The target was thioredoxin domain-containing protein 17 from Brachionus.

Target sequence: MAKQSVFYSLKELKTYLNSIESVNRSIFILFTGNKDLPNEQSWCPDCNVADPVVKKCLEFLSEDSEFITCFVGDRPTWKNPQNEFRTDRDIQLKCIPTLVQWKKNKVLKEDQCADEALVQMLFEG

Starting nanobody, numbered sequentially like the target: QVQLVESGGGLVQAEGSLRLSCLVSGDNFSTNPLGWYRQAPGKQREFVARIYVGGSTEYADSVRGRFTISKDNSKKTLYLQMGSLQPEDTAVYYCRLDLFEPYWGQGTQVTVSS

Predicted starting complex, target first:
């Protein structure tokens, strides 16, 4: 099973990514909206559609891969054009959900993240 | 597989203290946020405290100043030190490991008598 990590801030995500820069493994990051108790549903409808598809596809990751979930905020935080993920020079996130292979130019956006075949292709390489 | 096992619950008098422990199996302990939640009878499960990977902490307003979350990476154990306990703190307490799909423990009962 691929290693899994969760982050709620850009600072912690970037600190972690820097700490593993020398590790030779494939890194995949899902940027998604925050979830609320009690129902564990996100304010982001597209994220709620994508999550079960991405979860199902985790079995296609190699054991030496890492899957990172990064929560970008609640709805007001995400809709703010000054959201740190939107403005960051390296991330420049435009939409959620967004699933990327880190340091490769492979990106799935929005409804693509709910397409099992596309997610599987991304994870398998 | 990831398993979370809570312990340390029990019956305690008001104004008393308890320390809850949560032993986490697997490789995900030190690299993911960990938290405590609770569910009183007839209520929805609610957030109590969280410790982030970098060590920062977050608390529900109802417990701030009375409860302290901490962890020991070498023992793969999450703790909740509960002080100044009140009857309103009576609940089943669950630990949670934040992964893409979170893992929950079975819960441990804390009962605070007046």
């Amino acid at each position: 099973m691929a290693k899994q990590s969760v982050f709620y801030s850009l600072k912690e995500l970037k600190t972690y990514l820097n700490s593993i820069e020398s590790v030779n493994r494939s890194i995949f990051i899902l940027f998604t909206g925050n979830k609320d108790l009690p129902n564990e549903q996100s304010w982001c409808p597209d994220c709620n559609v994508a999550d079960p598809v991405v979860k199902k596809c985790l079995e296609f990751l190699s054991e030496d891969s890492e899957f990172i979930t990064c929560f970008v905020g609640d709805r007001p935080t995400w809709k703010n054009p000054q959201n740190e993920f939107r403005t960051d020079r390296d991330i420049q996130l435009k939409c959620i959900p967004t699933l990327v292979q880190w340091k490769k130019n492979k990106v799935l956006k929005e409804d693509q993240c709910a397409d099992e075949a596309l997610v599987q292709m991304l994870f398998e390489g | 597989q990831v398993q979370l096992v809570e312990s340390g619950g029990g019956l305690v008098q008001a104004e008393g203290s308890l320390r809850l422990s949560c032993l986490v199996s697997g490789d995900n302990f030190s690299t993911n946020p960990l938290g405590w939640y609770r569910q009183a009878p007839g209520k929805q499960r609610e957030f109590v405290a969280r410790i982030y990977v970098g060590g920062s902490t977050e608390y529900a307003d109802s417990v701030r100043g009375r409860f302290t979350i901490s962890k020991d990476n070498s023992k793969k154990t999450l703790y909740l030190q509960m002080g100044s306990l009140q009857p309103e703190d009576t609940a089943v307490y669950y630990c949670r490991l934040d992964l893409f799909e979170p893992y929950w423990g079975q819960g441990t009962q804390v009962t605070v008598s007046s």

All structures and changes in binding described here came from computation, not from measurement.

The first mutant combined Asn32→Leu in CDR1 with Arg96→Lys and Asp98→Ile in CDR3, and was a poorer predicted binder than the starting design. Asn32 had hydrogen-bonded to the backbone of target Gln4 and Val6, whereas leucine only lay against Ser5 and Val6. Ile98 gave up the aspartate's hydrogen bond to target Tyr8 and gained little in return. Lys96 preserved the salt bridge to target Glu40, so the lost hydrogen bonds were the likelier cost.

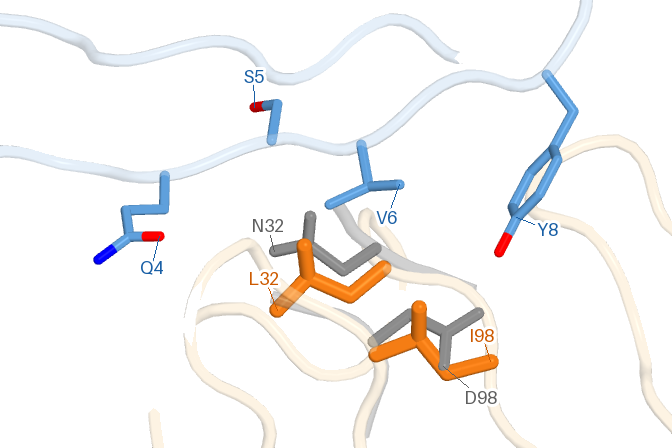
Asn32→Leu and Asp98→Ile beside target Gln4, Ser5, Val6 and Tyr8, with old side chains gray, new ones orange and target residues blue. Each close-up shows one of several predicted models, with close polar atoms joined by dashes; a bond that most other predictions lack is treated as absent in the text.

Ser56→Thr in CDR2, with Arg96→Lys and Phe100→Ile in CDR3, came out far behind in the prediction. No reliable complex emerged. Phe100 had occupied a largely hydrophobic pocket between the target's strands (Leu30, Phe67, Thr69) and a helix (Asp51, Val54, Lys55). A shorter, branched isoleucine may have filled it poorly, although the substitution was not tested alone.

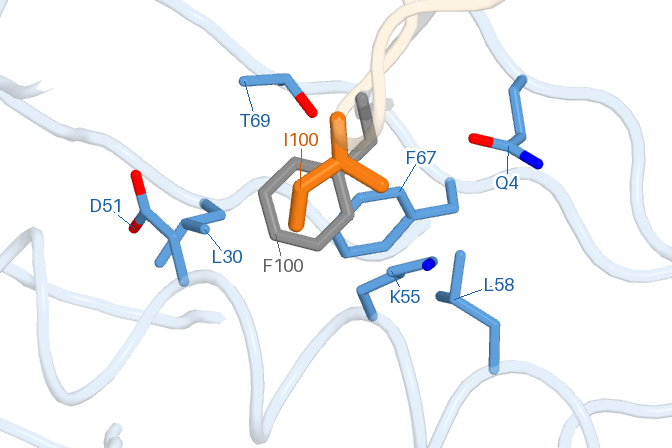
Phe100→Ile among target Leu30, Asp51, Lys55, Leu58 and Phe67.

Phe100→Asp by itself was computed to be strongly unfavorable, and the binding mode became uncertain. Aspartate presumably left the pocket underfilled while bringing a negative charge close to target Asp51.

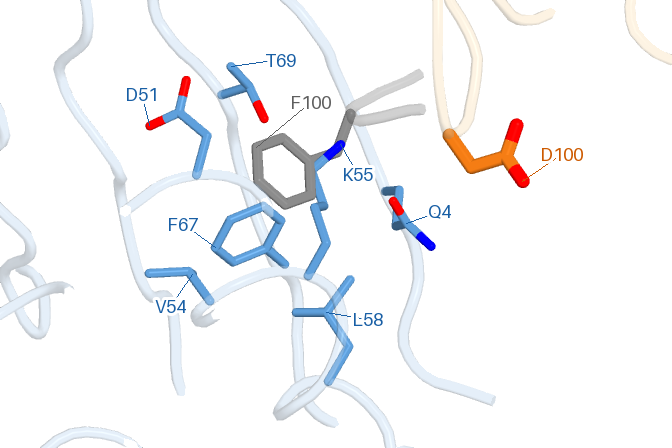
Phe100→Asp near target Asp51, Val54, Lys55 and Phe67.

With Thr31→His in CDR1, plus Leu99→Tyr and Phe100→Met, the nanobody was expected to be a much weaker binder. It could not be placed convincingly on the target. Thr31 and Leu99 had only grazed the target's N-terminal strand, so either larger rings crowded that edge or flexible methionine was a poor stand-in for phenylalanine, or both.

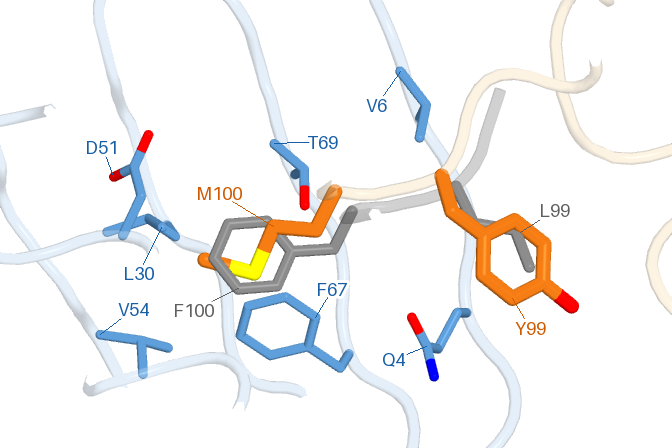
Phe100→Met and Leu99→Tyr with target Gln4, Val6, Leu30, Val54 and Phe67.

The single CDR1 substitution Pro33→Tyr was far inferior by the score and left no dependable model of the complex. Proline had nestled against target Val6 and Tyr8. Tyrosine was probably too bulky for that spot, and it also removed proline's restraint on the loop.

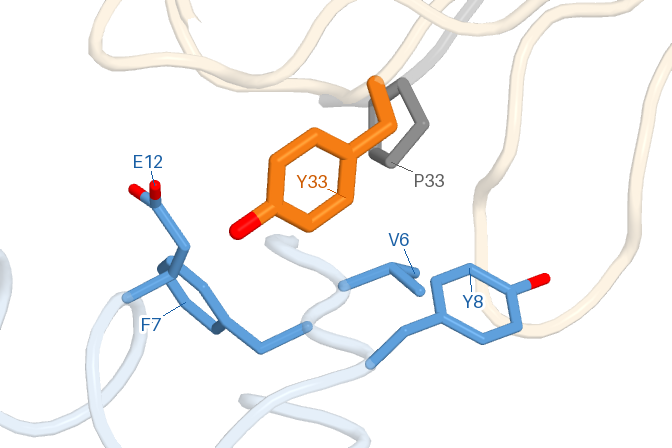
Pro33→Tyr next to target Val6, Phe7 and Tyr8.

Asn28→Asp in CDR1, Arg96→Trp and Phe100→Trp together made a much poorer predicted binder. Its orientation on the target was unresolved. Asn28 had been peripheral, but Trp96 could not replace the salt bridge to target Glu40, and Trp100 asked the pocket to take a larger ring. Their effects could not be separated.

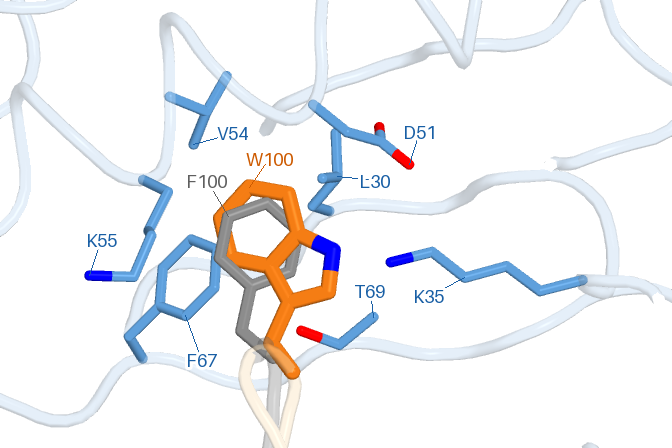
Phe100→Trp among target Leu30, Asp51, Val54, Lys55 and Phe67.

A mutant carrying Glu58→Gln in CDR2, with Leu99→Ala and Glu101→Ile in CDR3, came out ahead in the prediction and became the incumbent. Glu101 had rested on target Lys55; isoleucine kept that contact, reached Leu58 on the same helix and formed a backbone hydrogen bond to Gln4. Ala99 settled against target Gln4, Gln58 brushed Leu37, and the binder's Asp27 gained a salt bridge to Lys3. Extra hydrophobic contact and a closer approach to the strand plausibly outweighed the loss of Asn32's bond to target Val6.

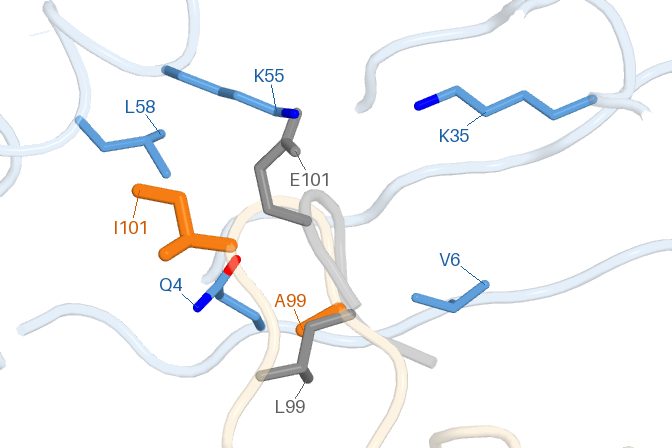
Glu101→Ile and Leu99→Ala beside target Gln4, Val6, Lys55 and Leu58.

On this new incumbent, Phe100→Trp alone was computed to be highly unfavorable. Phenylalanine had by now added target Leu58 to its neighbors and a backbone hydrogen bond to Gln4, but tryptophan yielded no trustworthy complex. The larger ring seemed hard to accommodate in this background.

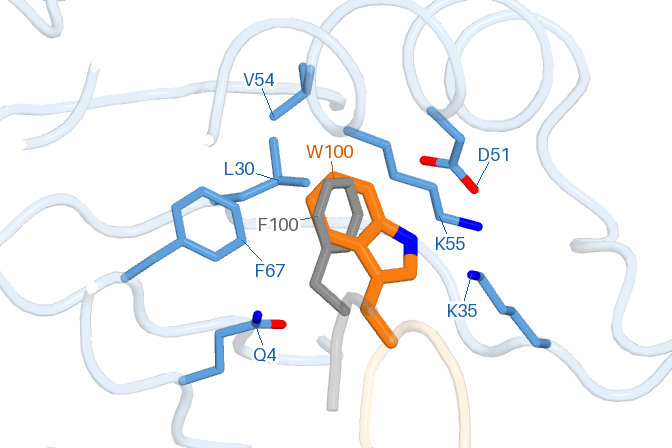
Phe100→Trp with target Gln4, Leu30, Val54, Lys55 and Phe67.

Phe100→His was expected to be a far weaker binder than the incumbent. Histidine stayed in the pocket and hydrogen-bonded to the backbone of target Asp51 and Lys55, but no longer touched Leu30, and the Asp27 salt bridge disappeared. The new bonds apparently did not repay the burial of a smaller, more polar ring.

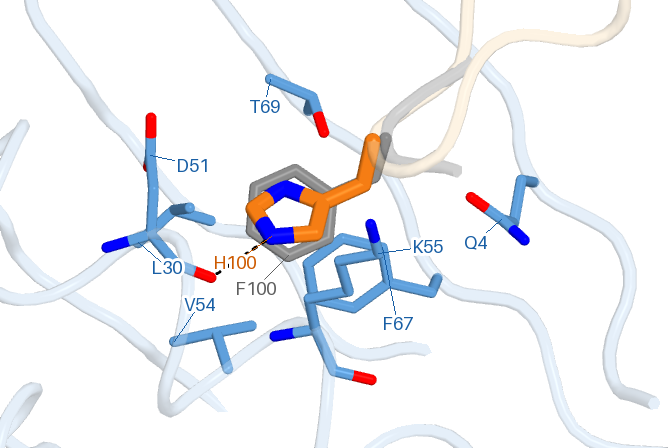
Phe100→His among target Leu30, Asp51, Val54, Lys55 and Phe67.

Asn32→Val, combined with the reversions Gln58→Glu and Ala99→Leu, was about level by the score, so the incumbent stayed. Valine exchanged the hydrogen bond to target Gln4 for contact with Val6 and remained against Ser5. Leu99 met Gln4 as alanine had, while Glu58 drifted off the target. This hinted that Ile101 had supplied much of the earlier gain, although Val32 could have masked a cost of the reversions.

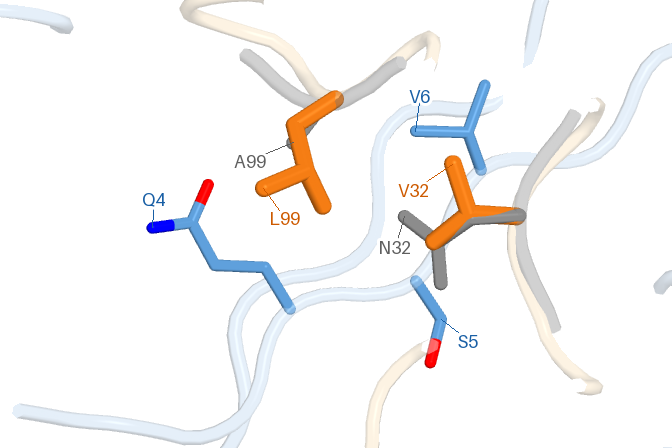
Asn32→Val and Ala99→Leu along target Gln4, Ser5 and Val6.

Asn32→Val, Tyr52→Ile in CDR2 and Phe100→Trp together gave a better predicted binder, which took over as the incumbent. Val32 lay on target Ser5, Ile52 replaced tyrosine against Tyr8, and the binder's Arg50 gained a hydrogen bond to Tyr8. Tryptophan now sat in the pocket, adding target Lys35 and Thr69 but losing Val54. The smaller residue at 52 may have made room for Arg50, but the contacts did not explain why tryptophan was tolerated this time.

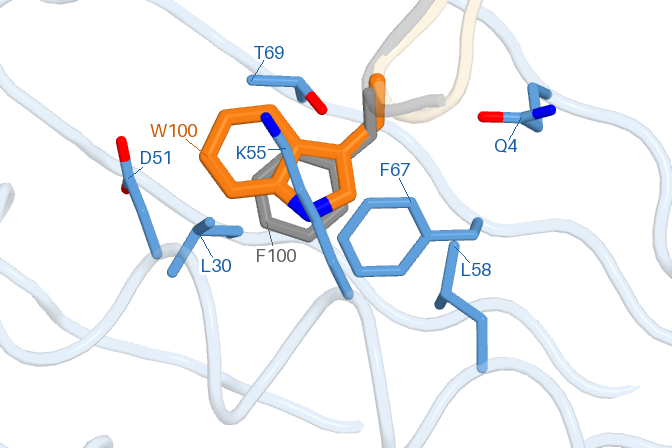
Phe100→Trp against target Leu30, Lys55, Leu58, Phe67 and Thr69.

Asp27→Ser and Thr31→Asn in CDR1, with Gly54→Asn in CDR2, came out a long way behind in the prediction. The complex was no longer well defined. Asp27 had lain against target Lys3, and Thr31 had hydrogen-bonded to Ser5, touched Tyr16 and paired backbone to backbone with Val6. Asparagine, which favors extended conformations less than threonine does, may have disturbed that pairing, though a side chain at 54, near target Glu12, could also have interfered.

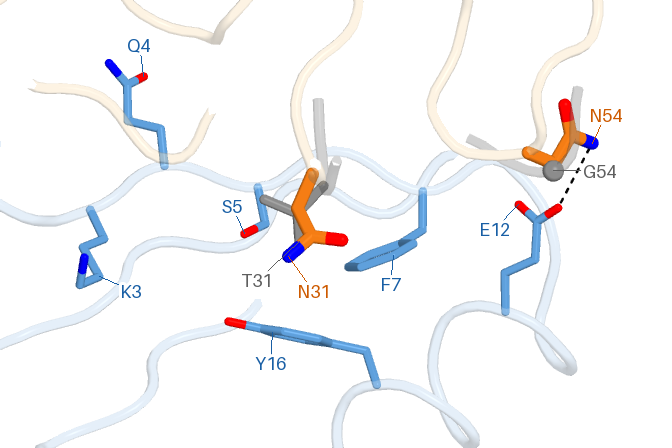
Thr31→Asn and Gly54→Asn near target Ser5, Phe7, Glu12 and Tyr16.

The reversion Trp100→Phe was computed to be favorable and was carried forward. Phenylalanine gave up target Lys35 and Thr69 and recovered Val54, suggesting that fit mattered more than reach. The new incumbent differed from the previous Phe100 incumbent only by Val32 and Ile52, so the earlier improvement belonged to that pair.

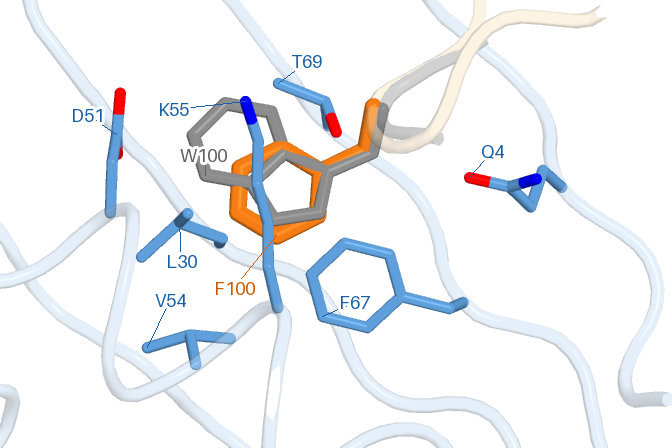
Trp100→Phe among target Leu30, Asp51, Val54, Lys55 and Phe67.

Arg50→Thr and Gly54→Pro in CDR2, together with Arg96→Leu, were markedly inferior by the score. Arg50 had hydrogen-bonded to target Tyr8 and leaned on Leu37, while Arg96 had paired with Glu40. Neither shorter, uncharged replacement held on to the target. Pro54 made contact with target Glu12, but that was probably little compensation for losing both arginines.

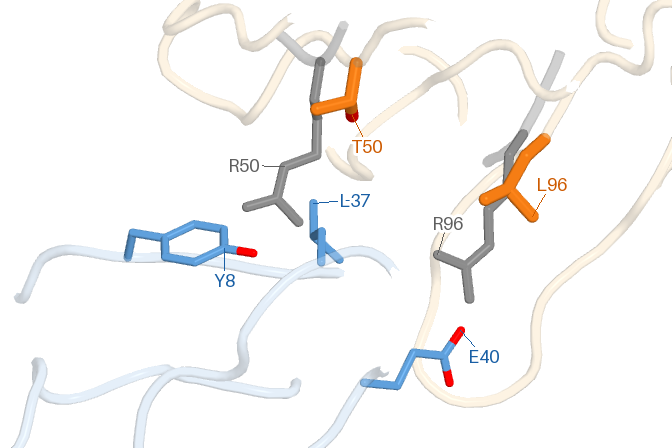
Arg50→Thr and Arg96→Leu facing target Tyr8, Leu37 and Glu40.

The mutant with Val32→Thr, Phe100→Glu and, at the end of CDR3, Tyr103→Gln was expected to be a weaker binder. Thr32 still met target Ser5, and Gln103 lost only a glancing contact with Gln4. Glu100 kept the backbone hydrogen bond to Gln4 but withdrew from Leu30 and Val54 and placed its charge near Asp51, which made it the most likely cause.

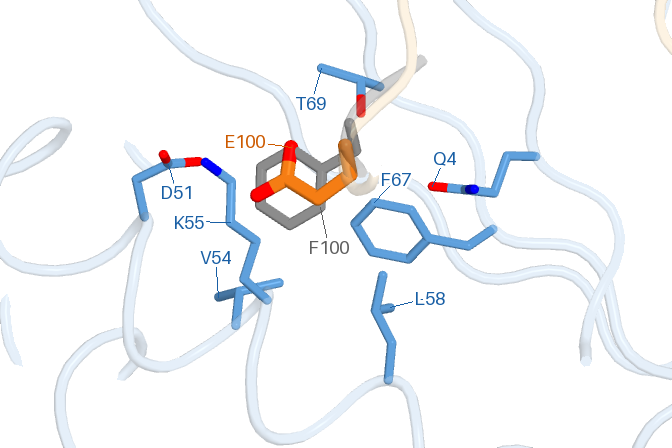
Phe100→Glu near target Asp51, Val54, Lys55 and Phe67.

Three conservative CDR3 substitutions, Asp98→Asn, Ile101→Val and Tyr103→Phe, produced a far poorer predicted binder. Val101 retained the isoleucine's partners, target Gln4, Lys55 and Leu58, and the other two residues remained marginal. Elsewhere the binder lost Arg50's hydrogen bond to Tyr8, along with the contacts of Val32 with Ser5 and Val53 with Glu12. The nanobody may have shifted, but the local contacts did not account for so large a drop.

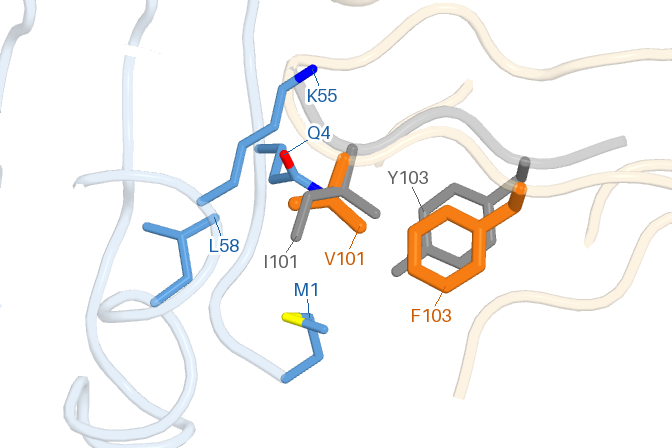
Ile101→Val and Tyr103→Phe beside target Met1, Gln4, Lys55 and Leu58.

The best design overall was the one obtained by restoring Phe100. It carried Asn32→Val, Tyr52→Ile, Glu58→Gln, Leu99→Ala and Glu101→Ile, had a confidently modelled interface, and was expected to be a much stronger binder than the starting nanobody.

Final sequence: QVQLVESGGGLVQAEGSLRLSCLVSGDNFSTVPLGWYRQAPGKQREFVARIIVGGSTQYADSVRGRFTISKDNSKKTLYLQMGSLQPEDTAVYYCRLDAFIPYWGQGTQVTVSS

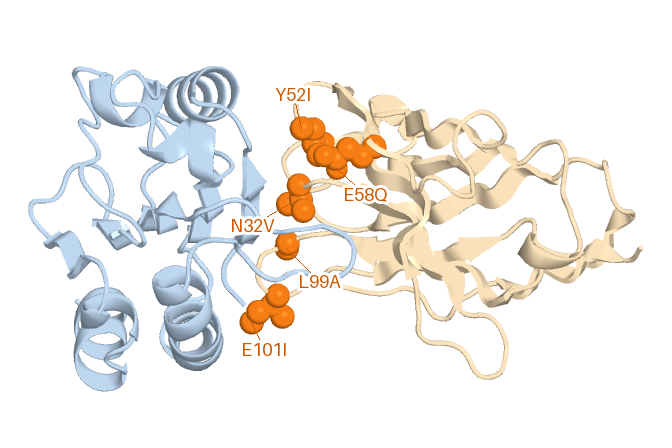
The whole final complex, with the target pale blue, the binder pale orange and the side chains that differ from the start as orange spheres.

Above all, the predictions favored phenylalanine at binder position 100, in the pocket lined by target Leu30, Val54, Lys55, Leu58 and Phe67. Acidic residues and histidine fared badly there, and tryptophan was at best a second choice. Beside it, the preferred designs had hydrophobic Ile101 on the Lys55–Leu58 helix, with the backbones of both residues bonded to target Gln4.

Along the target's N-terminal strand, the predictions favored compact side chains in Thr31, Val32 and Pro33, with Asp27 and Asn28 near Lys3, and disfavored a bulky ring at 33. On the other flank they favored Ile52 and Arg50 at target Tyr8 and a positive residue at 96 opposite Glu40, although these were only ever tested in combination. The changes to avoid were those that underfilled or overfilled the pocket, put negative charge near target Asp51, or stripped away the basic side chains reaching Tyr8 and Glu40.